A tyrosine on one strand of the target, an archaeal YcfA-like protein, lay at the centre of the site, where both chains of an antibody Fv met it. The structures and effects reported here were predicted by a structural model and, although plausible, have not been verified by measurement.

Target sequence: MSNDLLKLPVVSAKEAIKALEHLGFQVYRQTGSHIHLWNEKRNLVVTVPNHPELAKGTLISIMKQARLERKEFISALNR

Starting Fv: VH: QVQLVQSGAEVKKPGASVKVSCKASGYTFTDNYIHWVRQAPGQGLEWMGRINAENGIKKYAPRLQDRVTMTRDTSTSTVYMELSSLRSEDTAVYYCARLPINSSAPFDYWGQGTTVTVSS VL: DVVMTQSPLSLPVTLGQPASISCKSSQSVDDPGLLTSFNWFQQRPGQSPRRLIYEISKRDSGVPDRFSGSGSGTDFTLKISRVEAEDVGVYYCMQESPDQATFGQGTRLEIK

Here is the predicted structure of the unmutated complex.
Amino acid sequence: MSNDLLKLPVVSAKEAIKALEHLGFQVYRQTGSHIHLWNEKRNLVVTVPNHPELAKGTLISIMKQARLERKEFISALNR
Amino acid sequence: QVQLVQSGAEVKKPGASVKVSCKASGYTFTDNYIHWVRQAPGQGLEWMGRINAENGIKKYAPRLQDRVTMTRDTSTSTVYMELSSLRSEDTAVYYCARLPINSSAPFDYWGQGTTVTVSS
Amino acid sequence: DVVMTQSPLSLPVTLGQPASISCKSSQSVDDPGLLTSFNWFQQRPGQSPRRLIYEISKRDSGVPDRFSGSGSGTDFTLKISRVEAEDVGVYYCMQESPDQATFGQGTRLEIK
């Protein structure tokens, strides 16, 4: 509530994946409706549901898995 | 069409090194890992390690990590596997195989194999 | 490290009869969040290995429909509904993740 100054935008799986790729993640495997990205240098795994619009809770989960602050993720989305 | 073409057969003495090449064509080289797998005569397949063709980051099987080195040359689309301090137990056919980075399906293409014979 | 255990190691089969190969993994392959895959390979005499099955049950391009894969968790099966002479060879299960790939010991299929 009080941290809504950096409101999360509406994003697709494709946009989230591009942002994660800018941050050193790469798609490693896709299984059904889930896309799995791996940052080899940091040894981190992020799973993105392949949806045209990602729920806000899903975006928060992605940032947690990627160990990103909201500002970093939004910056990557805008590149 | 996708091809992985390996260097020719080698005969080596114990204690020497061997360097096997794997040249890729028919696909985007840097969108793939290259894995190395060997097979001793009459034996099963043994994974040796892999290299990310884009950035050169490697992972080796623990049994071999002190003797194996993998490198790549993006200008020639070629991966190299070097095995040092050779023993008779290293006599095998050495294969390269690819893993496309955005694929759910590893090792869709394999090289033809390189026979390495280690004998005194 | 993951260990893949195949049985049987030797499989003599009469032409036209079914064949079944079991593979057991020491760790679950379908654990959520892991980057692990489960696959079957065929190696005909004198040839490089060839992928048959990926993602447990999906046949690769050009693989006859008499081959099928199944399983989950730690237990997997490759079945050949009617063995043909061209099926002679060694069959390997394999798991792959970013940290390793591990093959079973191989099952030698022969026509008796």
């Amino acid at each position: 509530m009080s941290n809504d100054l950096l409101k999360l935008p509406v994003v697709s799986a494709k946009e989230a994946i591009k942002a994660l790729e800018h941050l050193g993640f790469q798609v490693y495997r896709q299984t059904g409706s889930h896309i799995h990205l791996w940052n080899e240098k940091r040894n981190l795994v992020v799973t993105v549901p392949n949806h045209p619009e990602l729920a806000k809770g899903t975006l928060i989960s992605i940032m947690k898995q990627a160990r990103l602050e909201r500002k970093e993720f939004i910056s990557a989305l805008n590149r | 069409q996708v091809q992985l073409v390996q260097s020719g057969a080698e005969v080596k003495k114990p204690g020497a090194s061997v360097k096997v090449s794997c040249k890729a064509s028919g696909y985007t080289f840097t969108d793939n890992y290259i894995h190395w797998v060997r097979q001793a005569p009459g034996q099963g397949l043994e994974w040796m390690g892999r290299i990310n063709a884009e950035n050169g980051i490697k992972k080796y099987a623990p049994r071999l990590q002190d003797r194996v080195t993998m490198t790549r040359d993006t200008s020639t689309s070629t991966v190299y596997m070097e095995l040092s301090s050779l023993r008779s137990e290293d006599t095998a056919v050495y294969y390269c195989a690819r893993l496309p980075i955005n694929s759910s399906a590893p090792f869709d293409y394999w090289g033809q194999g390189t026979t390495v014979t280690v004998s005194s | 490290d993951v260990v893949m255990t195949q049985s049987p190691l030797s499989l003599p089969v009469t032409l036209g009869q079914p064949a079944s190969i079991s593979c057991k993994s020491s760790q679950s392959v379908d654990d959520p969040g892991l980057l692990t895959s489960f696959n079957w390979f065929q190696q005909r005499p004198g040839q490089s290995p060839r992928r048959l099955i990926y993602e447990i049950s999906k046949r690769d391009s050009g693989v006859p429909d008499r081959f099928s894969g199944s399983g989950s968790g730690t237990d997997f099966t490759l079945k050949i509904s009617r063995v043909e002479a061209e099926d002679v060879g060694v069959y390997y299960c394999m798991q792959e993740s970013p940290d390793q790939a591990t093959f079973g010991q191989g099952t030698r299929l022969e026509i008796k």

Binder residues carry the prefix H: (heavy chain) or L: (light chain), and target residues have none. Numbering is sequential along each chain rather than by an antibody scheme.

At the start, Y28 was surrounded by H:Y33, H:L99, L:L35 and L:P98, the latter two also resting on W38. L:E96 hydrogen-bonded to Y28 and formed a salt bridge with R29, while H:R50 paired with E40. Each variant was built on the current lead, initially this design, and compared with it.

In variant 1, H:L99V lowered predicted binding. The leucine, in CDR-H3, had rested against Y28. Valine is shorter and may have reached the ring less well, but the complex could not be modelled reliably enough to tell.

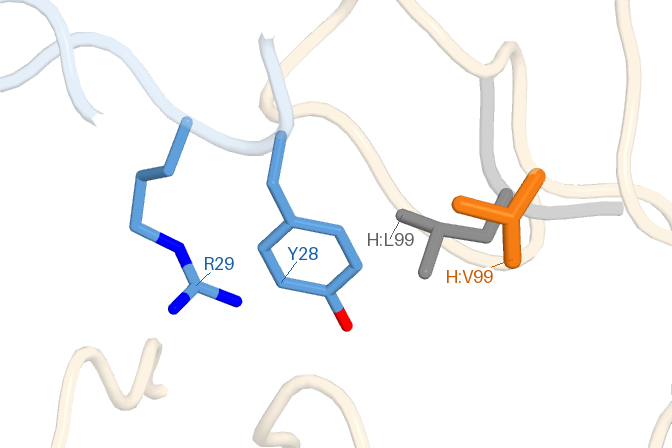
H:L99V beside Y28 and R29, with the old side chain in gray, the new one in orange and target residues in blue. Throughout, dashed lines are the polar contacts of just the one model drawn; the text follows the consensus of the predictions, so the two can differ.

Within the binder, H:I57V + H:S104D + L:S97N (variant 2) decreased predicted affinity. H:I57 in CDR-H2 had leaned on E40, whereas H:S104 only grazed R29 and Q30, and L:S97 grazed Y28. With no dependable pose, the contacts could not explain the loss.

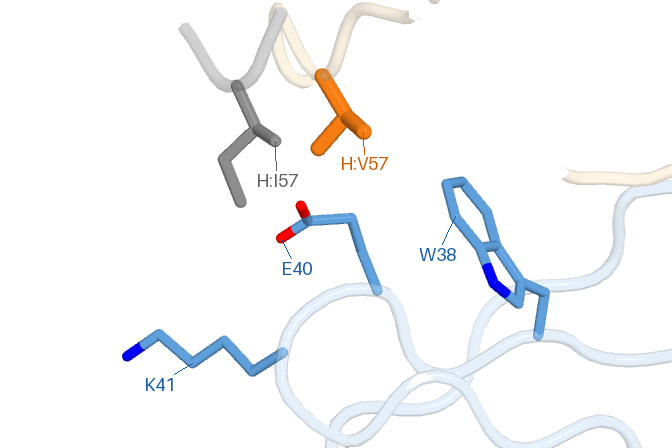
H:I57V with target residues W38, E40 and K41.

Under L:L35D + L:P98Y (variant 3), computed affinity moved downward. L:L35 in CDR-L1 had covered Y28, H36, W38 and V45, and L:P98 in CDR-L3 shared Y28 and W38. A carboxylate on this largely nonpolar patch, or a bulky ring in place of proline, could have been responsible, although the new placement was uncertain. The starting design remained the current lead.

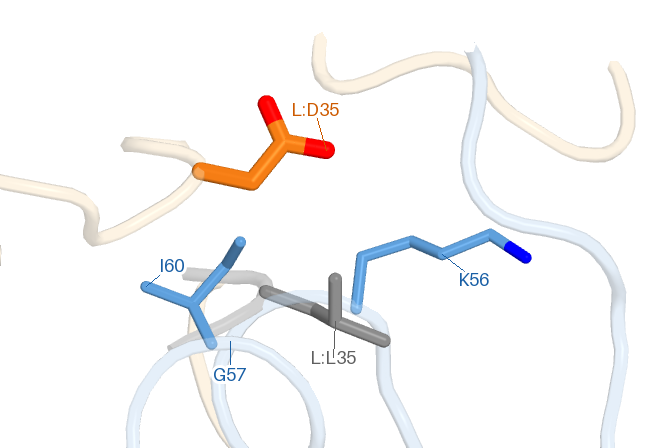
L:L35D with target residues K56, G57 and I60, the old binder superimposed on the new pose.

Given H:L99D (variant 4), the binder was predicted to bind far better. The leucine's contact with Y28 gave way to a salt bridge between the aspartate and R29, and the pose shifted. H:Y33 gained a hydrogen bond to the Y28 backbone, H:R50 settled against Y28 and H:I57 against Q26, while L:L35 lost its backbone hydrogen bond to R29. Pairing with the arginine's positive charge appeared to suit this position better than nonpolar contact. This variant became the current lead.

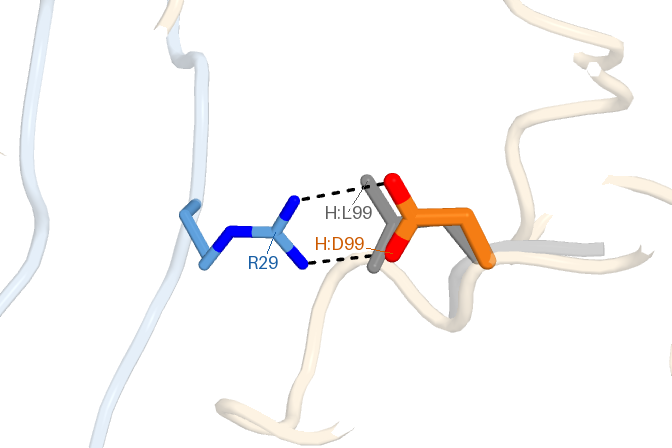
H:L99D with target residue R29, the old binder superimposed on the new pose.

The predicted effect of L:G33M + L:D99A (variant 5) was to strengthen binding. Methionine in CDR-L1 only brushed V45, as glycine had, and alanine in CDR-L3 lay against W38, as aspartate had. Removing a charge beside the indole ring may have helped, but the contacts themselves did not account for the gain. Both mutations were carried forward.

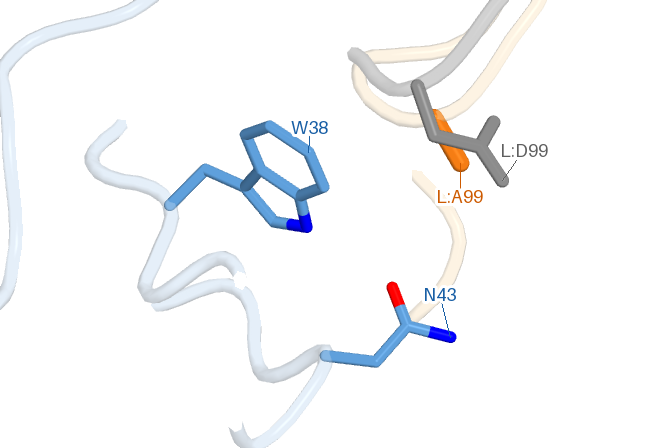
L:D99A with target residues W38 and N43.

Once L:M33G + L:T36I + L:E96L (variant 6) was introduced, the binder was modelled as binding more tightly. The restored glycine still skimmed V45, and neither L:T36 nor L:I36 made a lasting target contact. L:E96L gave up a hydrogen bond to Y28 and a salt bridge with R29, leaving only faint contact with each. The glutamate may have become dispensable once H:D99 paired with R29, though the source of the gain was unclear. This variant became the current lead.

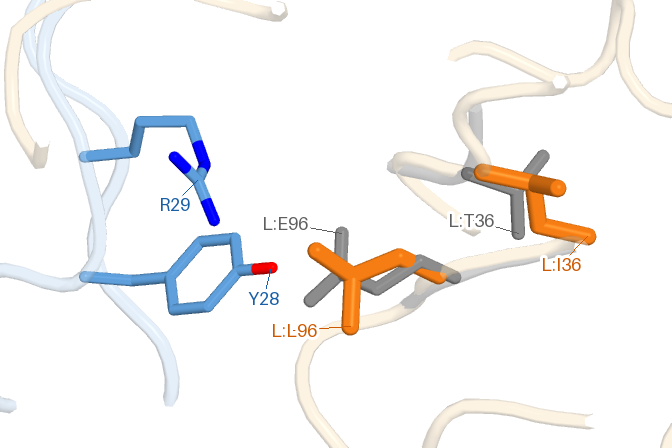
L:E96L and L:T36I with target residues Y28 and R29.

In variant 7, H:R50Y + H:P100Y + H:N102D lowered predicted binding sharply. H:R50Y exchanged packing against Y28 for a hydrogen bond to Q26, and H:N102D remained at the fringe of Q30. In CDR-H3, the backbone hydrogen bonds from H:P100 and H:S103 to R29 disappeared, perhaps because proline had held the loop in shape. H:Y33 left the Y28 backbone to bond with Q26 and the V27 backbone, but these new bonds evidently did not compensate.

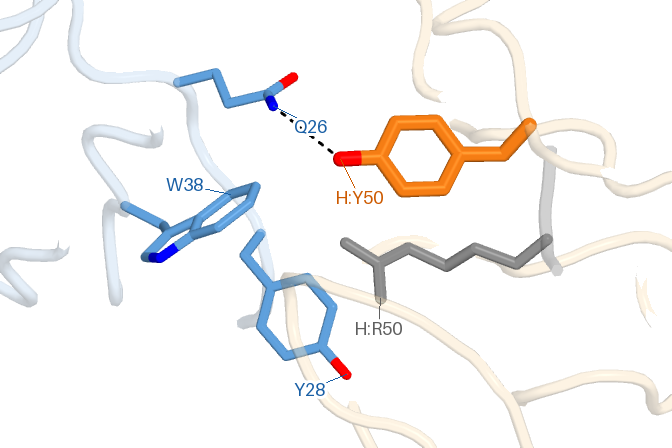
H:R50Y with target residues Q26, Y28 and W38.

Within the binder, the single mutation H:D99S (variant 8) greatly decreased predicted affinity. The salt bridge with R29 was lost, and serine found no stable partner on the target. A small polar side chain therefore seemed insufficient here, pointing to the negative charge as the useful feature.

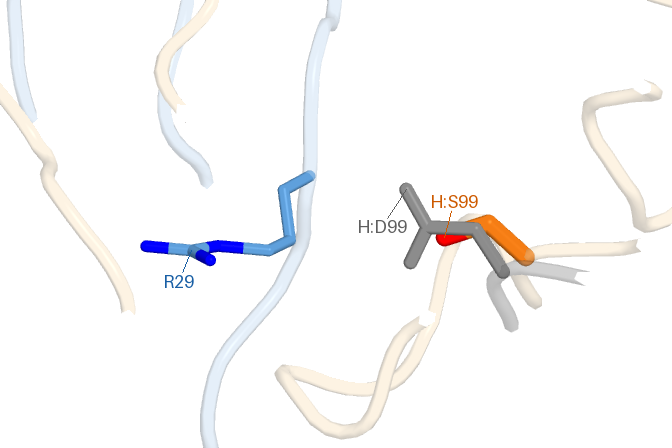
H:D99S with target residue R29.

Under L:G33R + L:L35K (variant 9), modelled affinity fell. The new arginine sat near the target's R67, where like charges would be expected to repel. Lysine kept the leucine's contact with V45 but lost Y28 and H36. Either effect could have outweighed the packing that H:K59 gained against E40.

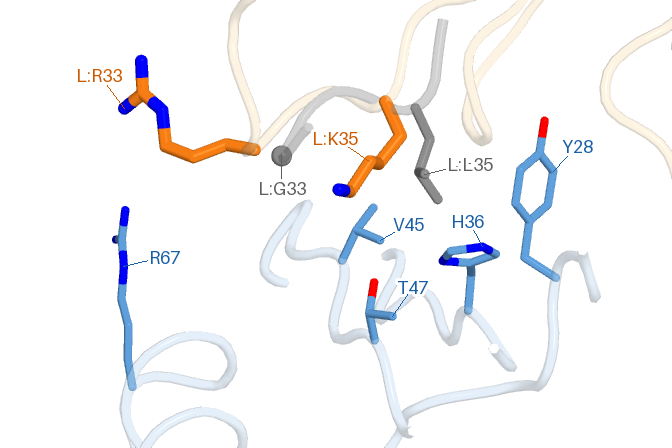
L:L35K and L:G33R with target residues Y28, H36, V45, T47 and R67.

Given H:I57W + H:D99F + L:S97R (variant 10), the binder was expected to bind far worse. Tryptophan retained Q26 and added W38, while the arginine made no persistent contact. Phenylalanine lay against R29 but could not replace the salt bridge. The backbone hydrogen bonds from H:P100 and H:S103 to R29 also went, as did the bond from H:Y33 to the Y28 backbone. In light of variant 8, losing the aspartate was probably a major cause.

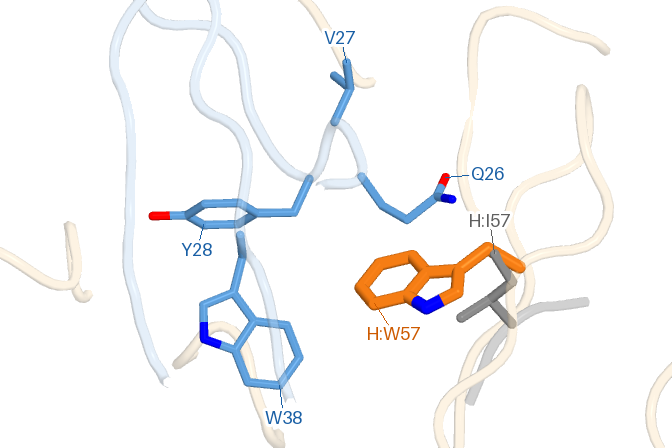
H:I57W with target residues Q26, V27, Y28 and W38.

What H:K59H + H:N102Q + L:L35S (variant 11) did to predicted binding was weaken it severely. Histidine in CDR-H2 stayed against W38 but offered E40 a hydrogen bond and packing in place of a salt bridge. Glutamine, like asparagine, hardly reached Q30. Serine kept only V45 of the leucine's partners, so both a lost charge pair and reduced nonpolar coverage were plausible causes.

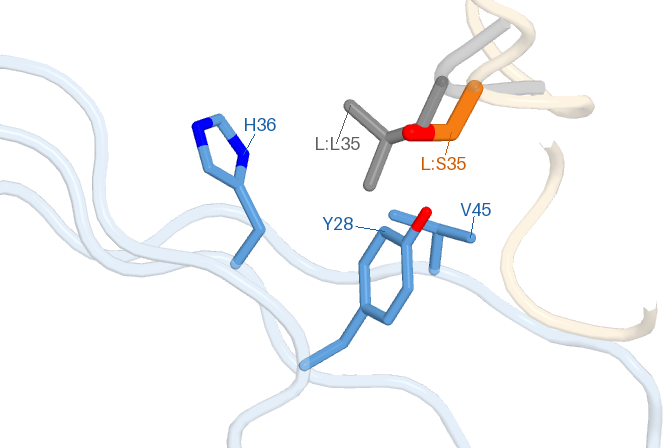
L:L35S with target residues Y28, H36 and V45.

Once L:L35Q + L:L96V + L:P98L (variant 12) was introduced, the binder was predicted to bind much more loosely. All three original residues had bordered Y28, L:L35 and L:P98 closely and L:L96 marginally. The mutations may have spoiled the fit around that ring, but no trustworthy pose was available to confirm it.

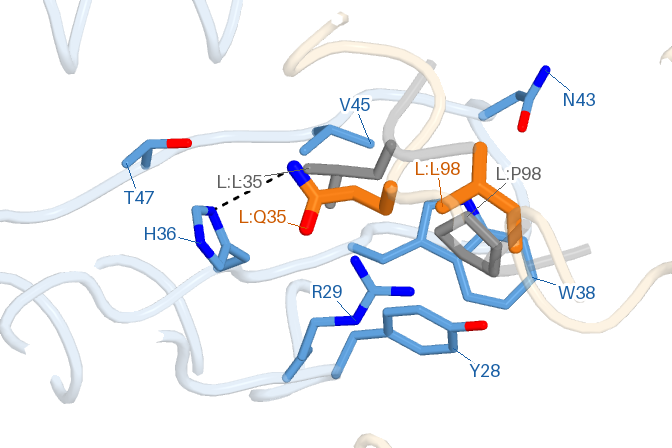
L:L35Q and L:P98L with target residues including Y28, H36, W38 and V45.

In variant 13, H:R50H + L:L35V + L:L96P lowered computed binding steeply. Histidine met W38 rather than Y28, proline rested on R29, and valine held none of the leucine's contacts, suggesting that reach mattered there as well as hydrophobicity. The binder shifted, gaining contacts with R29, T31 and H36 but losing the backbone-mediated hydrogen bonds of H:Y33 with Y28, H:P100 with R29 and H:I101 with Q30.

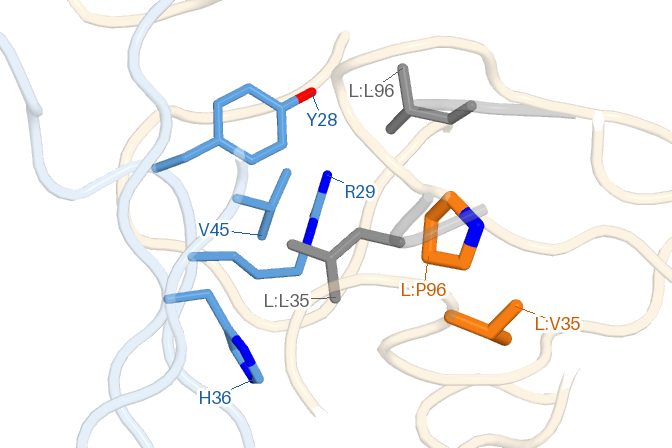
L:L35V and L:L96P with target residues Y28, R29, H36 and V45.

Within the binder, H:S104H + L:S97I (variant 14) decreased modelled affinity. Histidine in CDR-H3 pressed against T31, which serine had only skimmed, and isoleucine remained as peripheral to Y28 as its predecessor. These contacts did not explain the decline.

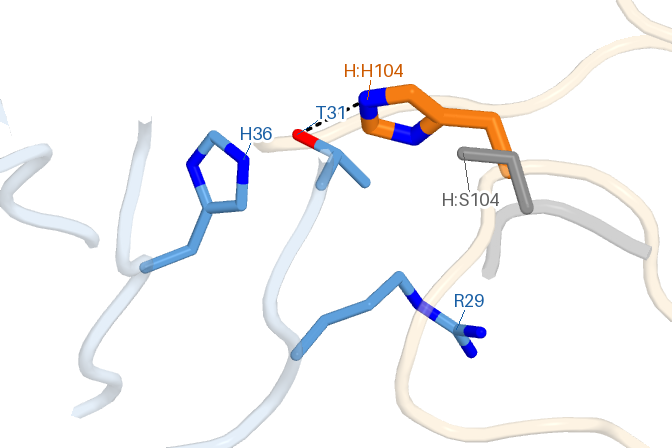
H:S104H with target residues R29, T31 and H36.

Under L:P98N alone (variant 15), predicted affinity dropped by a large margin. Proline had nestled against Y28 and W38, and the mutant could not be placed with confidence. A polar, more flexible asparagine probably sacrificed both the nonpolar surface offered to those rings and the restraint on CDR-L3.

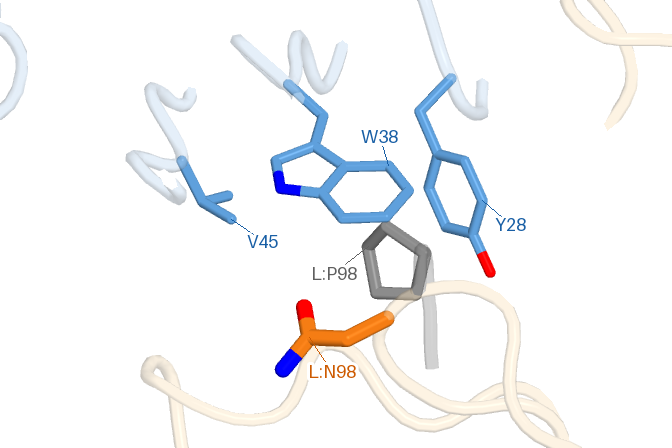
L:P98N with target residues Y28, W38 and V45.

Given H:I57L + H:S103N (variant 16), the binder was expected to bind about as well as before. Leucine lay against Q26 as isoleucine had. Asparagine kept the backbone hydrogen bond to R29 and added one between its main chain and that of Q30, with no evident net benefit. The current lead was retained.

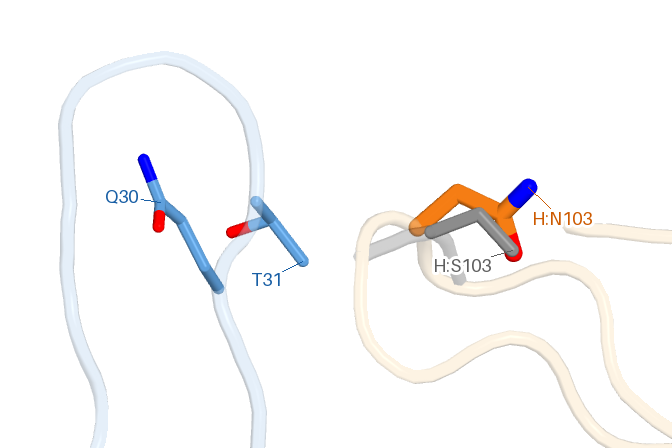
H:S103N with target residues Q30 and T31.

The best design overall was variant 6, which differed from the start by H:L99D + L:T36I + L:E96L + L:D99A. It was predicted to bind far better than the starting Fv, and its interface was modelled with confidence.

Final Fv: VH: QVQLVQSGAEVKKPGASVKVSCKASGYTFTDNYIHWVRQAPGQGLEWMGRINAENGIKKYAPRLQDRVTMTRDTSTSTVYMELSSLRSEDTAVYYCARDPINSSAPFDYWGQGTTVTVSS VL: DVVMTQSPLSLPVTLGQPASISCKSSQSVDDPGLLISFNWFQQRPGQSPRRLIYEISKRDSGVPDRFSGSGSGTDFTLKISRVEAEDVGVYYCMQLSPAQATFGQGTRLEIK

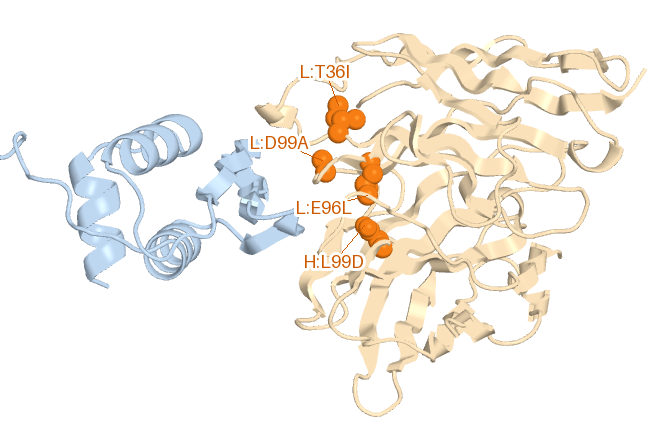
The whole final complex, with the target in pale blue, the binder in pale orange and side chains that differ from the start as orange spheres.

Against this target, the predictions most clearly favored an acidic side chain facing R29. H:D99 filled that role, with leucine and serine far poorer in its place. It was accompanied by a CDR-H3 backbone that bonded to R29 through H:P100 and H:S103, and to Q30 through H:I101. Over Y28, H36, W38 and V45, the favored design presented uncharged, nonpolar residues: rigid L:P98, small L:A99 and the longer L:L35. Every replacement of that leucine fared worse, although always alongside other mutations. H:Y33 and H:R50 completed the enclosure of Y28, positively charged H:K59 paired with E40, and an aliphatic residue, H:I57 or a leucine, met Q26.

The predictions argued against removing H:D99 or L:P98. More tentatively, because the evidence came from combined mutations, they disfavored polar or shorter replacements for L:L35, a positive charge near R67, and changes that cost CDR-H3 its backbone hydrogen bonds, even where new contacts formed elsewhere.